# Mutating a nanobody against a fungal CFEM domain

A lone arginine, the only one in the target's sequence, stands among the valines, leucines and alanines of a mostly helical site. The target is a CFEM domain-containing protein from Hypocreomycetidae, and the binder is a 122-residue nanobody.

Target: MHLTAAIVAFCAIAVSAQDLGGLPECAKPCFIDNFPKSGCSNPNDYSCLCQSKNYIEAVTGCVVQKCQGTDLLDARQWAAEKCKAAGHPI

Starting nanobody: QVQLQESGGGLVQAGGSLRLSCAASGTIFSLTKTGWYRQAPGKERELVASINSDDNTKYADSVKGRFTISRDNAKNTVYLQMNSLKPEDTAVYYCAVIVIRPGSGWWFDMYWGQGTQVTVSS

Modelled complex:
């Protein structure tokens, strides 16, 4: 009953859910489910995500397939604003 | 590079029908998503119908059962058959094409036609 630090420190608590506030609902699974393709360690690190060719390509194809109408335009604008704010306009 | 030409709008009485056409050049529709949008005065542009490259379709609730989107890939043309027209269908109708550019474009581009007026009288 000693030294839980190695078990507790880094397994579950360090990983945050991706912040997708303002993104249309049809697009949210596209960002979440393709995060493993990003090569990034933090799902909210848009500086990393916006430079990941594999992530952007996978998300784009998913959004175009899953979203319709103004949701497509809203998702495109949302992603453009996030990447612009991170210094990597797409 | 993608150019869209809408046609088929006009004035029609309530209960009537119109068929809109959107002819595209510079892009093959079999690899794109295409849609019809409409904008009434003082309102935001809204989706009416869309068709994917695999021919799956979606419709706004307000037009389901009355409107049909279709595509003729040989003619690079998308159609909107509008039946049982109502005065609330009065709007400018726009064709739109969505293009995914592999390799250099990380996001999609959206191209619009100039619009065609549909007016439904009581």
């Amino acid at each position: 009953m000693h030294l839980t630090a190695a078990i507790v420190a880094f397994c579950a608590i360090a990983v945050s859910a991706q912040d997708l506030g303002g993104l249309p609902e049809c697009a949210k699974p596209c960002f979440i489910d393709n995060f493993p393709k990003s090569g990034c360690s933090n799902p909210n690190d848009y500086s990393c995500l916006c430079q990941s060719k594999n992530y952007i390509e996978a998300v784009t194809g998913c959004v175009v397939q899953k979203c319709q109408g103004t949701d497509l335009l809203d998702a495109r604008q949302w992603a453009a604003e996030k990447c612009k704010a991170a210094g990597h306009p797409i | 590079q993608v150019q869209l030409q809408e046609s088929g709008g006009g004035l029609v009485q309530a209960g009537g029908s119109l068929r809109l056409s959107c002819a595209a050049s510079g892009t093959i529709f079999s690899l794109t998503k295409t849609g019809w949008y409409r904008q009434a005065p003082g309102k935001e542009r809204e989706l009416v119908a869309s068709i994917n490259s695999d021919d799956n379709t979606k419709y706004a609730d307000s037009v389901k059962g009355r409107f049909t989107i279709s595509r003729d890939n040989a003619k690079n043309t998308v159609y909107l058959q509008m039946n049982s027209l109502k005065p609330e269908d009065t709007a400018v109708y726009y064709c739109a094409v969505i293009v995914i550019r592999p390799g250099s474009g990380w996001w999609f581009d959206m191209y619009w036609g100039q619009g065609t007026q549909v007016t439904v009288s009581s």

Every structure and binding outcome here is a computational prediction rather than a measurement. Numbering is sequential along each chain, with no antibody scheme, and all mutations are in the nanobody.

At the start, CDR3 residues Trp106, Trp107 and Phe108 lie along the target helices, with the Phe108 backbone hydrogen-bonded to target Arg76. Lys33 in CDR1, Ser50 and Lys58 in CDR2, and framework residues Tyr37 and Leu47 meet the target loop around Gln68 and Gly69. This nanobody is the first working design, from which variants are made and against which they are compared.

## Variant 1

With Asn52Asp, Trp106Pro and Met110Leu, computed binding goes down. Previously, Asn52 only grazes target Val64 and Gln65, Trp106 packs on Ile56 and Glu57, and Met110 rests on Leu73. The variant has no reliable pose, so the loss cannot be traced to one mutation.

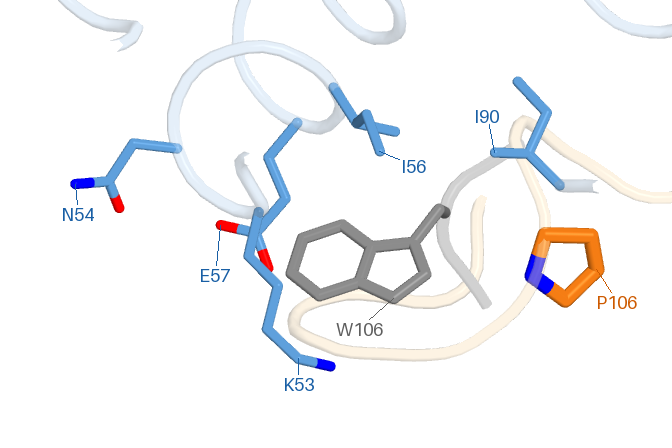
Trp106Pro beside target Ile56 and Glu57, with the old side chain in gray, the new one in orange and target residues in blue. Throughout, dashed lines are the polar contacts of just the one model drawn; a bond that most other predictions lack is treated as absent in the text.

## Variant 2

Gly103Trp, Trp107Tyr and Phe108Glu together score below the working design. Gly103 has no steady contact to lose, but Trp107 covers target Val59, Thr60, Arg76 and Ala79, and Phe108 covers Val64, Leu72 and Arg76. No dependable pose emerges. Glutamate may be poorly suited to that largely nonpolar patch, despite the nearby arginine.

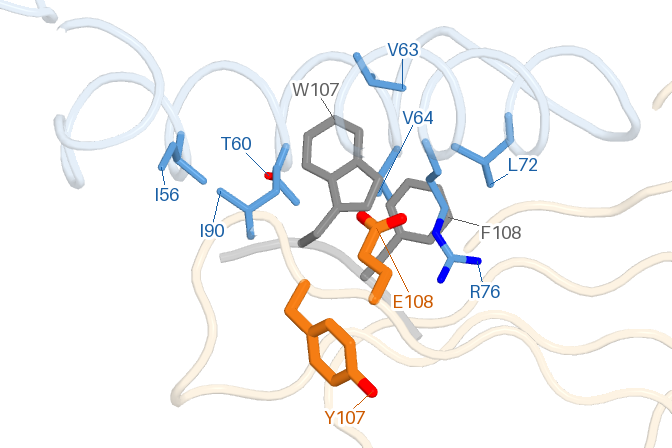
Phe108Glu and Trp107Tyr near target Thr60, Val64, Leu72 and Arg76.

## Variant 3

Lys33Met alone sends computed binding down. The lysine packs on target Val64 and hydrogen-bonds to its backbone and to Gln68. Methionine has a similar reach but no amine to donate those bonds, which probably explains the loss, although its own placement is uncertain.

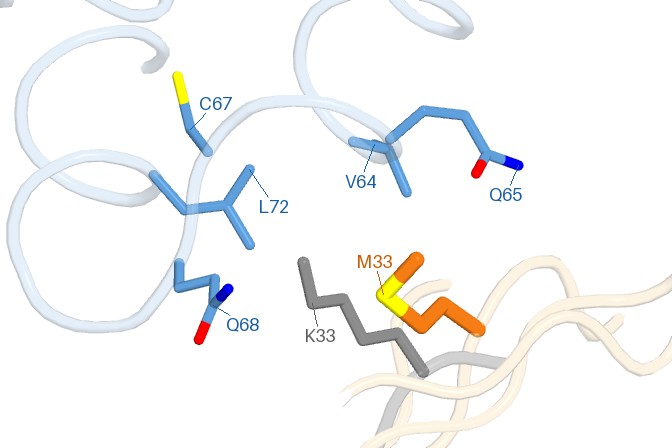
Lys33Met near target Val64, Cys67 and Gln68.

## Variant 4

The combination of Lys33Val, Ser50Ala and Trp107Phe scores below the working design. The first two remove groups that hydrogen-bond to target Gln68, and the third shrinks the ring against the helices. The pose is unresolved, but losing the lysine is already known to be costly in these predictions.

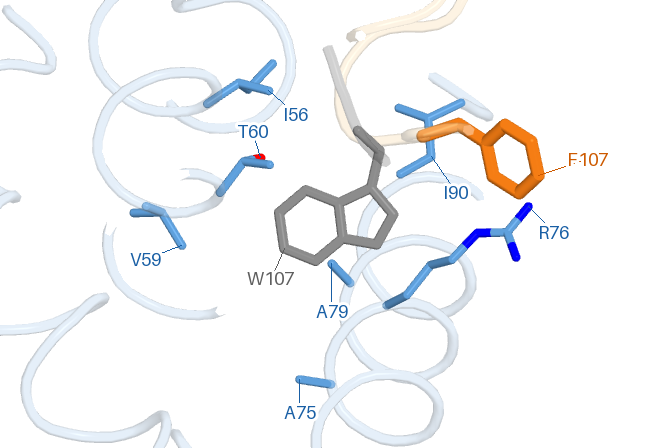
Trp107Phe near target Val59, Thr60, Arg76 and Ala79.

## Variant 5

Computed binding goes up with Ile98Val in CDR3. The shorter side chain keeps target Val64 and gives up Leu72, while the nanobody's Asn52 gains packing and hydrogen bonds with target Gln65. Removing a methyl group may let the nanobody settle differently. Val98 joins the working design.

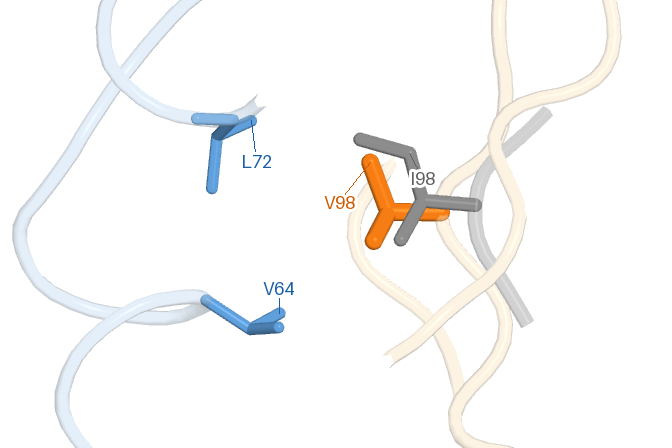
Ile98Val beside target Val64 and Leu72.

## Variant 6

Trp107Phe, now on its own, scores about level with the working design. Phenylalanine keeps target Val59, Thr60, Val63, Arg76 and Ala79 but loses Phe31 and Ile90. Its backbone gains a hydrogen bond to Thr60, and the nanobody's Lys33 picks up target Leu72. The smaller ring seems sufficient here, but Trp107 stays.

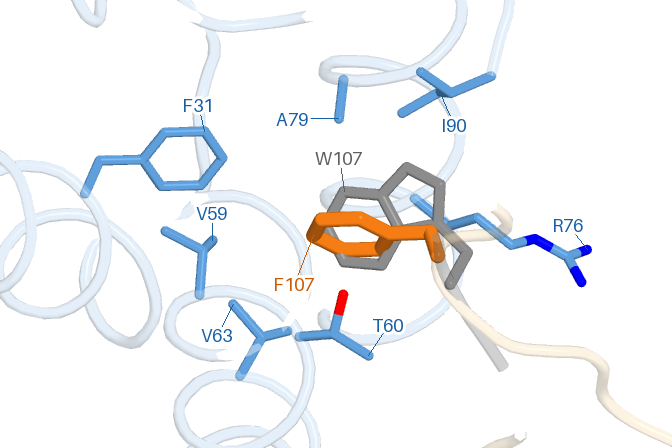
Trp107Phe among target Phe31, Val59, Thr60, Val63, Arg76, Ala79 and Ile90.

## Variant 7

Thr32Leu, Trp106Pro and Phe108Trp score above the working design. Leu32 in CDR1 packs on target Val64, where threonine has no steady contact. Pro106 keeps target Ile56, trades Ile90 for Glu57 and makes a backbone hydrogen bond to Thr60. Trp108 extends onto target Val63 and Ala75 and hydrogen-bonds to the Leu72 backbone, which a phenylalanine ring cannot do.

Elsewhere, the nanobody's Met110 and Trp112 reach target Gly69, while Ser50 loses its bond to Gln68 and Asn52 loosens from Gln65. Fuller packing on the helices plausibly outweighs these losses, though the credit cannot be divided. All three mutations are carried forward.

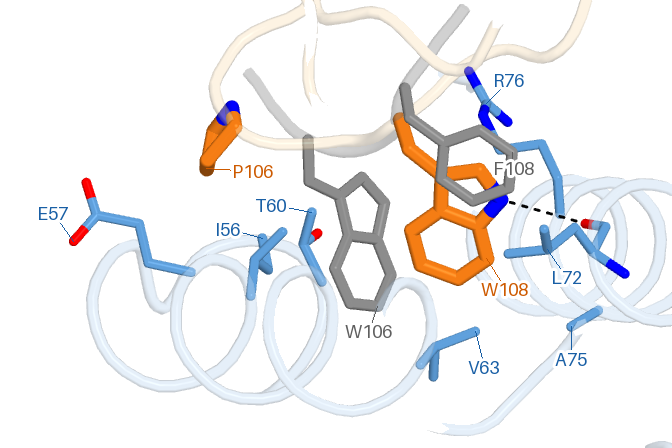
Phe108Trp and Trp106Pro against target Ile56, Glu57, Thr60, Val63, Leu72, Ala75 and Arg76.

## Variant 8

With Lys33His, Ser50Gln and Met110Leu, computed binding goes down sharply. In the working design, Lys33 bonds to target Gln68 and the backbones of Val64 and Cys67, Ser50 only brushes Gln68, and Met110 packs on Gly69 and Leu72. Histidine may be too short and rigid to replace the lysine, but there is no trustworthy pose to check.

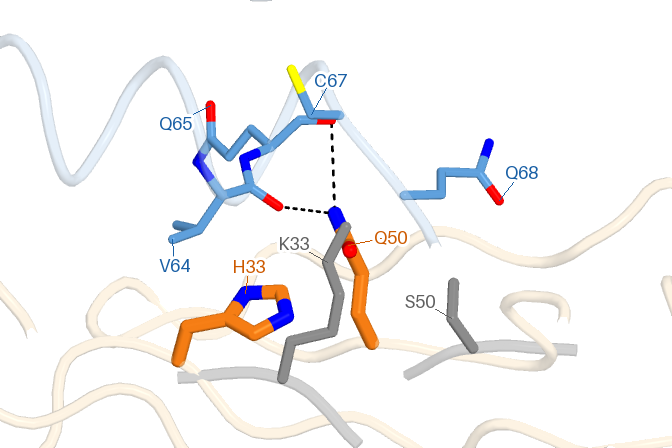
Lys33His and Ser50Gln near target Val64, Cys67 and Gln68.

## Variant 9

Met110Glu scores far below the working design. Methionine lies against target Gly69 and Leu72, which offer no positive charge to compensate a carboxylate. The cost of shedding water there is a likely cause, though the variant cannot be placed with confidence.

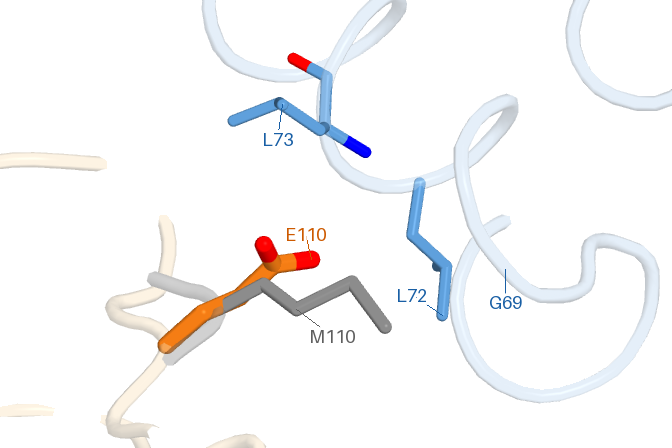
Met110Glu near target Gly69, Leu72 and Leu73.

## Variant 10

Asn52Asp, Gly105Asn and Trp108Tyr bring computed binding down. Position 52 has no steady contact either way, and Asn105 adds packing on target Ile56 and Ile90. Tyr108 keeps the hydrogen bonds to target Leu72 and Arg76, and packs on Leu72 in place of Ala75. So much survives that the contacts do not explain the decline.

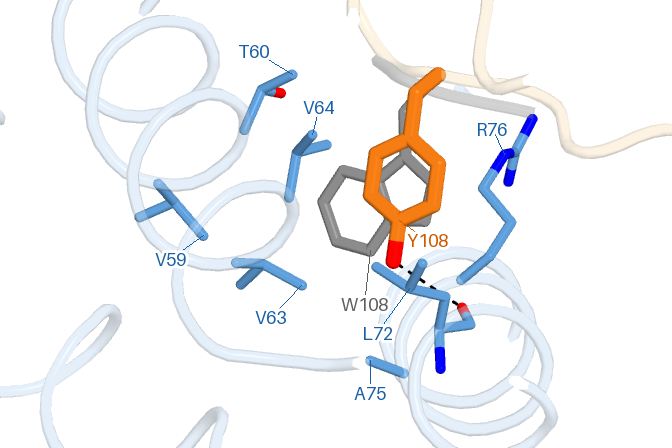
Trp108Tyr among target Thr60, Val63, Val64, Leu72, Ala75 and Arg76.

## Variant 11

Leu32Ile, Asp109Asn and Met110Ile score far below the working design. Asparagine cannot keep Asp109's salt bridge to target Arg76. The isoleucines branch close to the backbone and may fit poorly where Leu32 meets target Val64 and Met110 meets Gly69 and Leu72. With the pose in doubt, these causes cannot be separated.

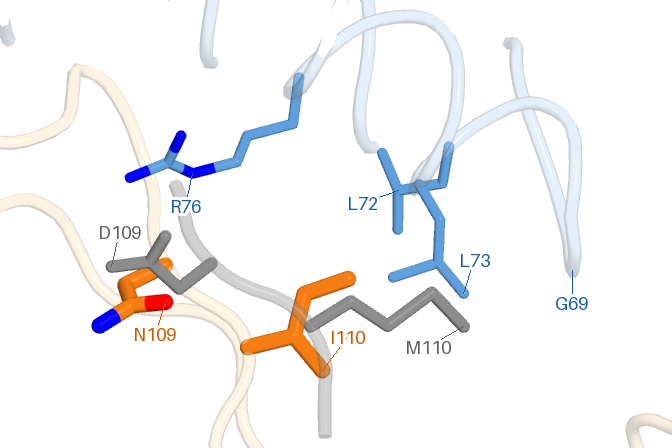
Met110Ile and Asp109Asn near target Gly69, Leu72, Leu73 and Arg76.

## Variant 12

Under Leu32Glu, Lys58Leu and Asp109Ser, computed binding goes down steeply. Lys58 has little contact to lose, but serine forfeits the salt bridge to target Arg76, and glutamate puts a charge where leucine packs on target Val64. That mismatch is a reasonable suspect, although no clear binding mode is predicted.

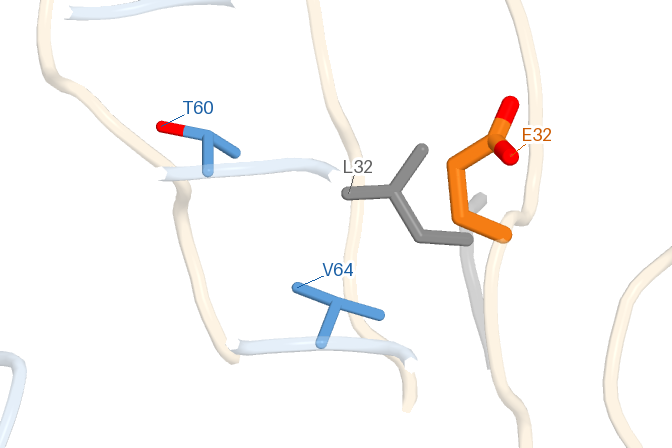
Leu32Glu near target Thr60 and Val64.

## Variant 13

Lys33Leu, Lys58Phe and Pro106Gly score below the working design. Leu33 loses the lysine's hydrogen bonds and only skims target Leu72. Gly106 keeps the backbone bond to target Thr60 but no longer packs on Ile56 and Glu57. The nanobody's Tyr37 also loses its bond to target Gly69, and Met110 leaves that residue. New packing by Phe58 on target Gln68 and Trp107 on target Phe31 apparently cannot compensate.

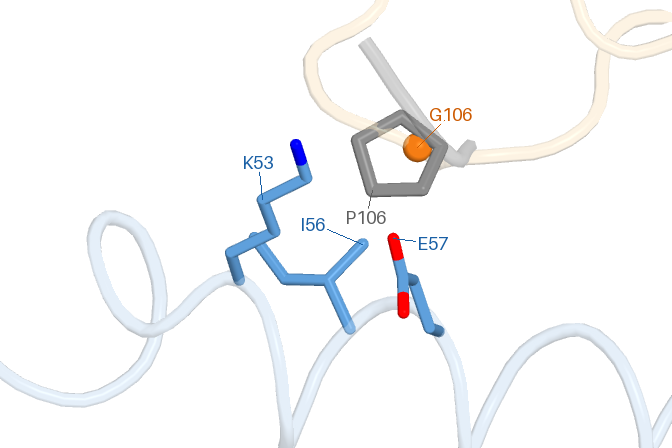
Pro106Gly beside target Lys53, Ile56 and Glu57.

## Variant 14

Computed binding goes down with Arg101Phe, Pro106Tyr and Trp108Phe. Position 101 has no steady contact before or after. Tyr106 packs on target Ile90, giving up Ile56, Glu57 and the bond to Thr60. Phe108 loses target Val63, Ala75 and the bond to the Leu72 backbone. Either of these CDR3 losses could account for the result.

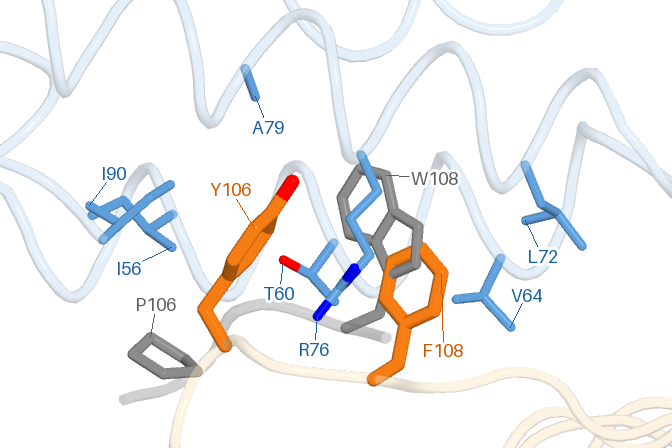
Trp108Phe and Pro106Tyr near target Ile56, Thr60, Val64, Leu72, Arg76 and Ile90.

## Variant 15

Asp109Tyr leaves computed binding essentially unchanged. The salt bridge to target Arg76 gives way to packing and a hydrogen bond with the same residue. An aromatic ring seems to serve this arginine as well as an acid does, which suggests that the lost charge need not explain variants 11 and 12. Asp109 remains in the working design.

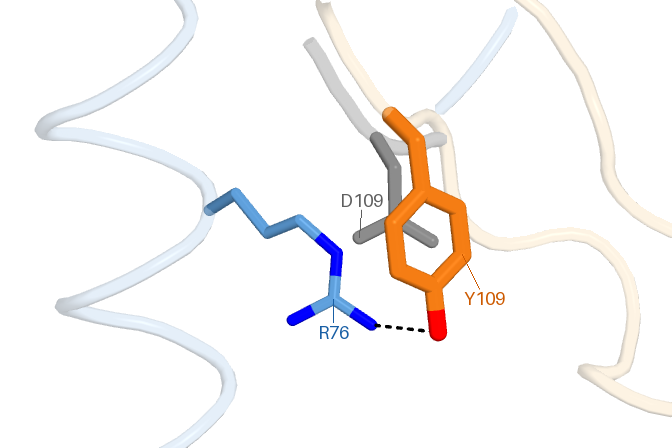
Asp109Tyr beside target Arg76.

## Variant 16

Ser50Thr, Val98Ile and Trp108Phe score far below the working design and yield no convincing pose. Ser50 has only a marginal contact with target Gln68. The other two mutations undo earlier changes, restoring bulk beside target Val64 and removing the indole that bonds to the Leu72 backbone. Those reversals may drive the loss.

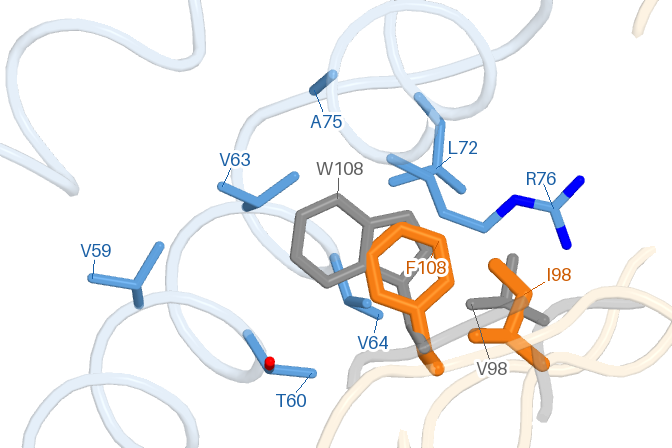
Trp108Phe and Val98Ile near target Val63, Val64, Leu72 and Arg76.

## Variant 17

With Lys33Ile, Pro106Ala and Trp107Ser, computed binding goes down a long way. The variant gives up the lysine's bonds to the target loop, the proline ring on target Ile56 and Glu57, and the indole on Ile56, Ala79 and Ile90. Its pose is uncertain, but it probably sacrifices both polar anchoring and hydrophobic cover.

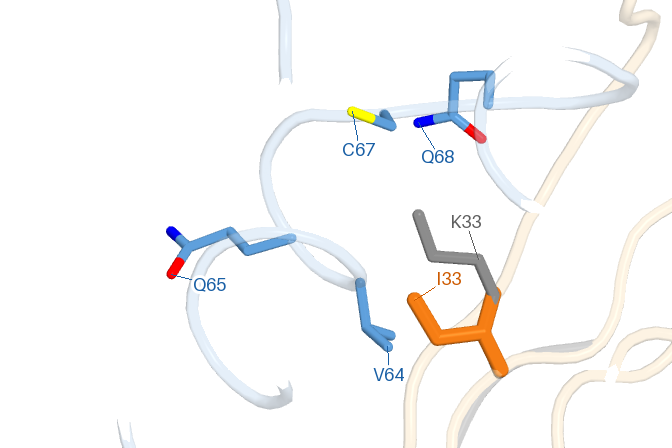
Lys33Ile, laid onto the earlier design's pose, near target Val64, Cys67 and Gln68.

## Variant 18

Leu32Tyr, Lys58Gln and Trp108Asp score far below the working design. Tyrosine adds bulk where leucine meets target Val64, and position 58 contributes little beforehand. Aspartate replaces the large ring over target Val63, Val64 and Ala75 with a small charged group. This is the likeliest cause, though the prediction settles on no firm pose.

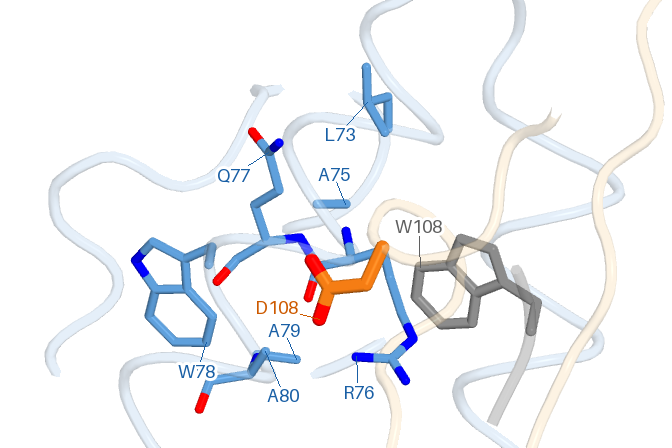
Trp108Asp, laid onto the earlier design's pose, near target Leu73, Ala75, Arg76 and Ala79.

## Variant 19

With Asp54Gly, Gly105Met and Asp109Trp, computed binding goes up. Position 54 in CDR2 has no steady contact in either form. Met105 packs on target Gln51, Lys53 and Ile56, where glycine makes no lasting contact, and Pro106 also reaches Lys53. Trp109 replaces the salt bridge with packing on target Arg76. The wider contact surface plausibly helps, but no mutation is tested alone. All three are kept.

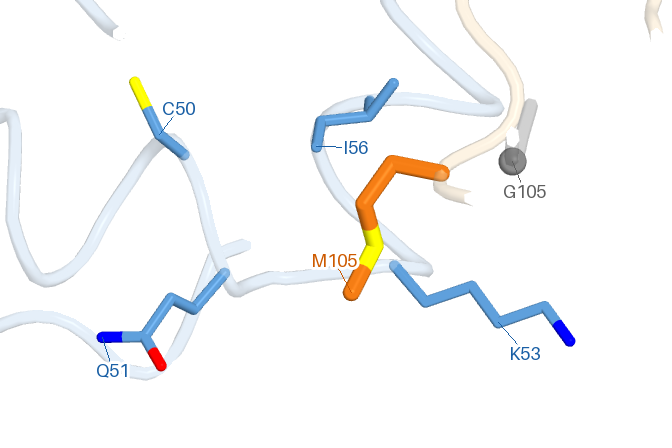
Gly105Met against target Cys50, Gln51, Lys53 and Ile56.

## The final design

Variant 19 is the best design overall, carrying Thr32Leu, Asp54Gly, Ile98Val, Gly105Met, Trp106Pro, Phe108Trp and Asp109Trp. It scores far above the starting nanobody in computed binding, and its predicted interface is moderately confident.

Final nanobody: QVQLQESGGGLVQAGGSLRLSCAASGTIFSLLKTGWYRQAPGKERELVASINSGDNTKYADSVKGRFTISRDNAKNTVYLQMNSLKPEDTAVYYCAVVVIRPGSMPWWWMYWGQGTQVTVSS

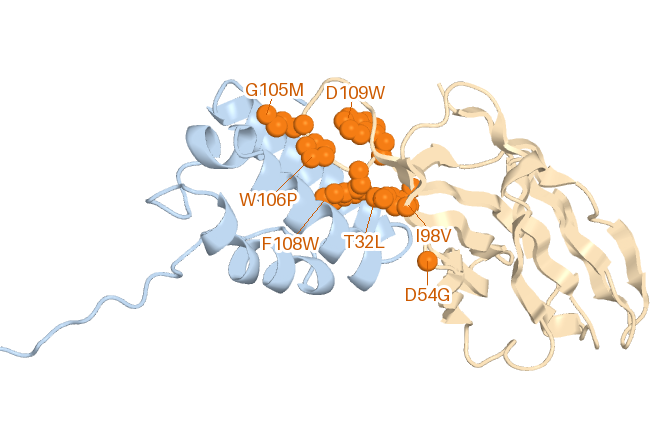
The whole final complex, with the target in pale blue, the binder in pale orange and side chains that differ from the start as orange spheres.

## What this target wants

The predictions favor a hydrophobic CDR3 spread along the target helices. Tryptophan at binder position 108 covers the patch around target Val63, Val64, Leu72 and Ala75 while hydrogen-bonding to the backbone. Position 107 suits an aromatic ring, either tryptophan or, where tested alone, phenylalanine. Met105 and Pro106 extend the interface toward target Lys53 and Ile56, and Leu32 and the compact Val98 pack on Val64. Of these last four, only Val98 is supported by a single mutation. Beside target Arg76, position 109 accepts an acid or an aromatic ring.

At the target loop, the predictions favor Lys33, whose amine reaches Gln68 and the backbones of Val64 and Cys67, and Met110 against Gly69 and Leu72. Every variant that replaces either residue scores lower. The clearest things to avoid are removing that amine and putting an acid at 110. Acids at 32 and 108 also look unfavorable, though they appear only alongside other mutations.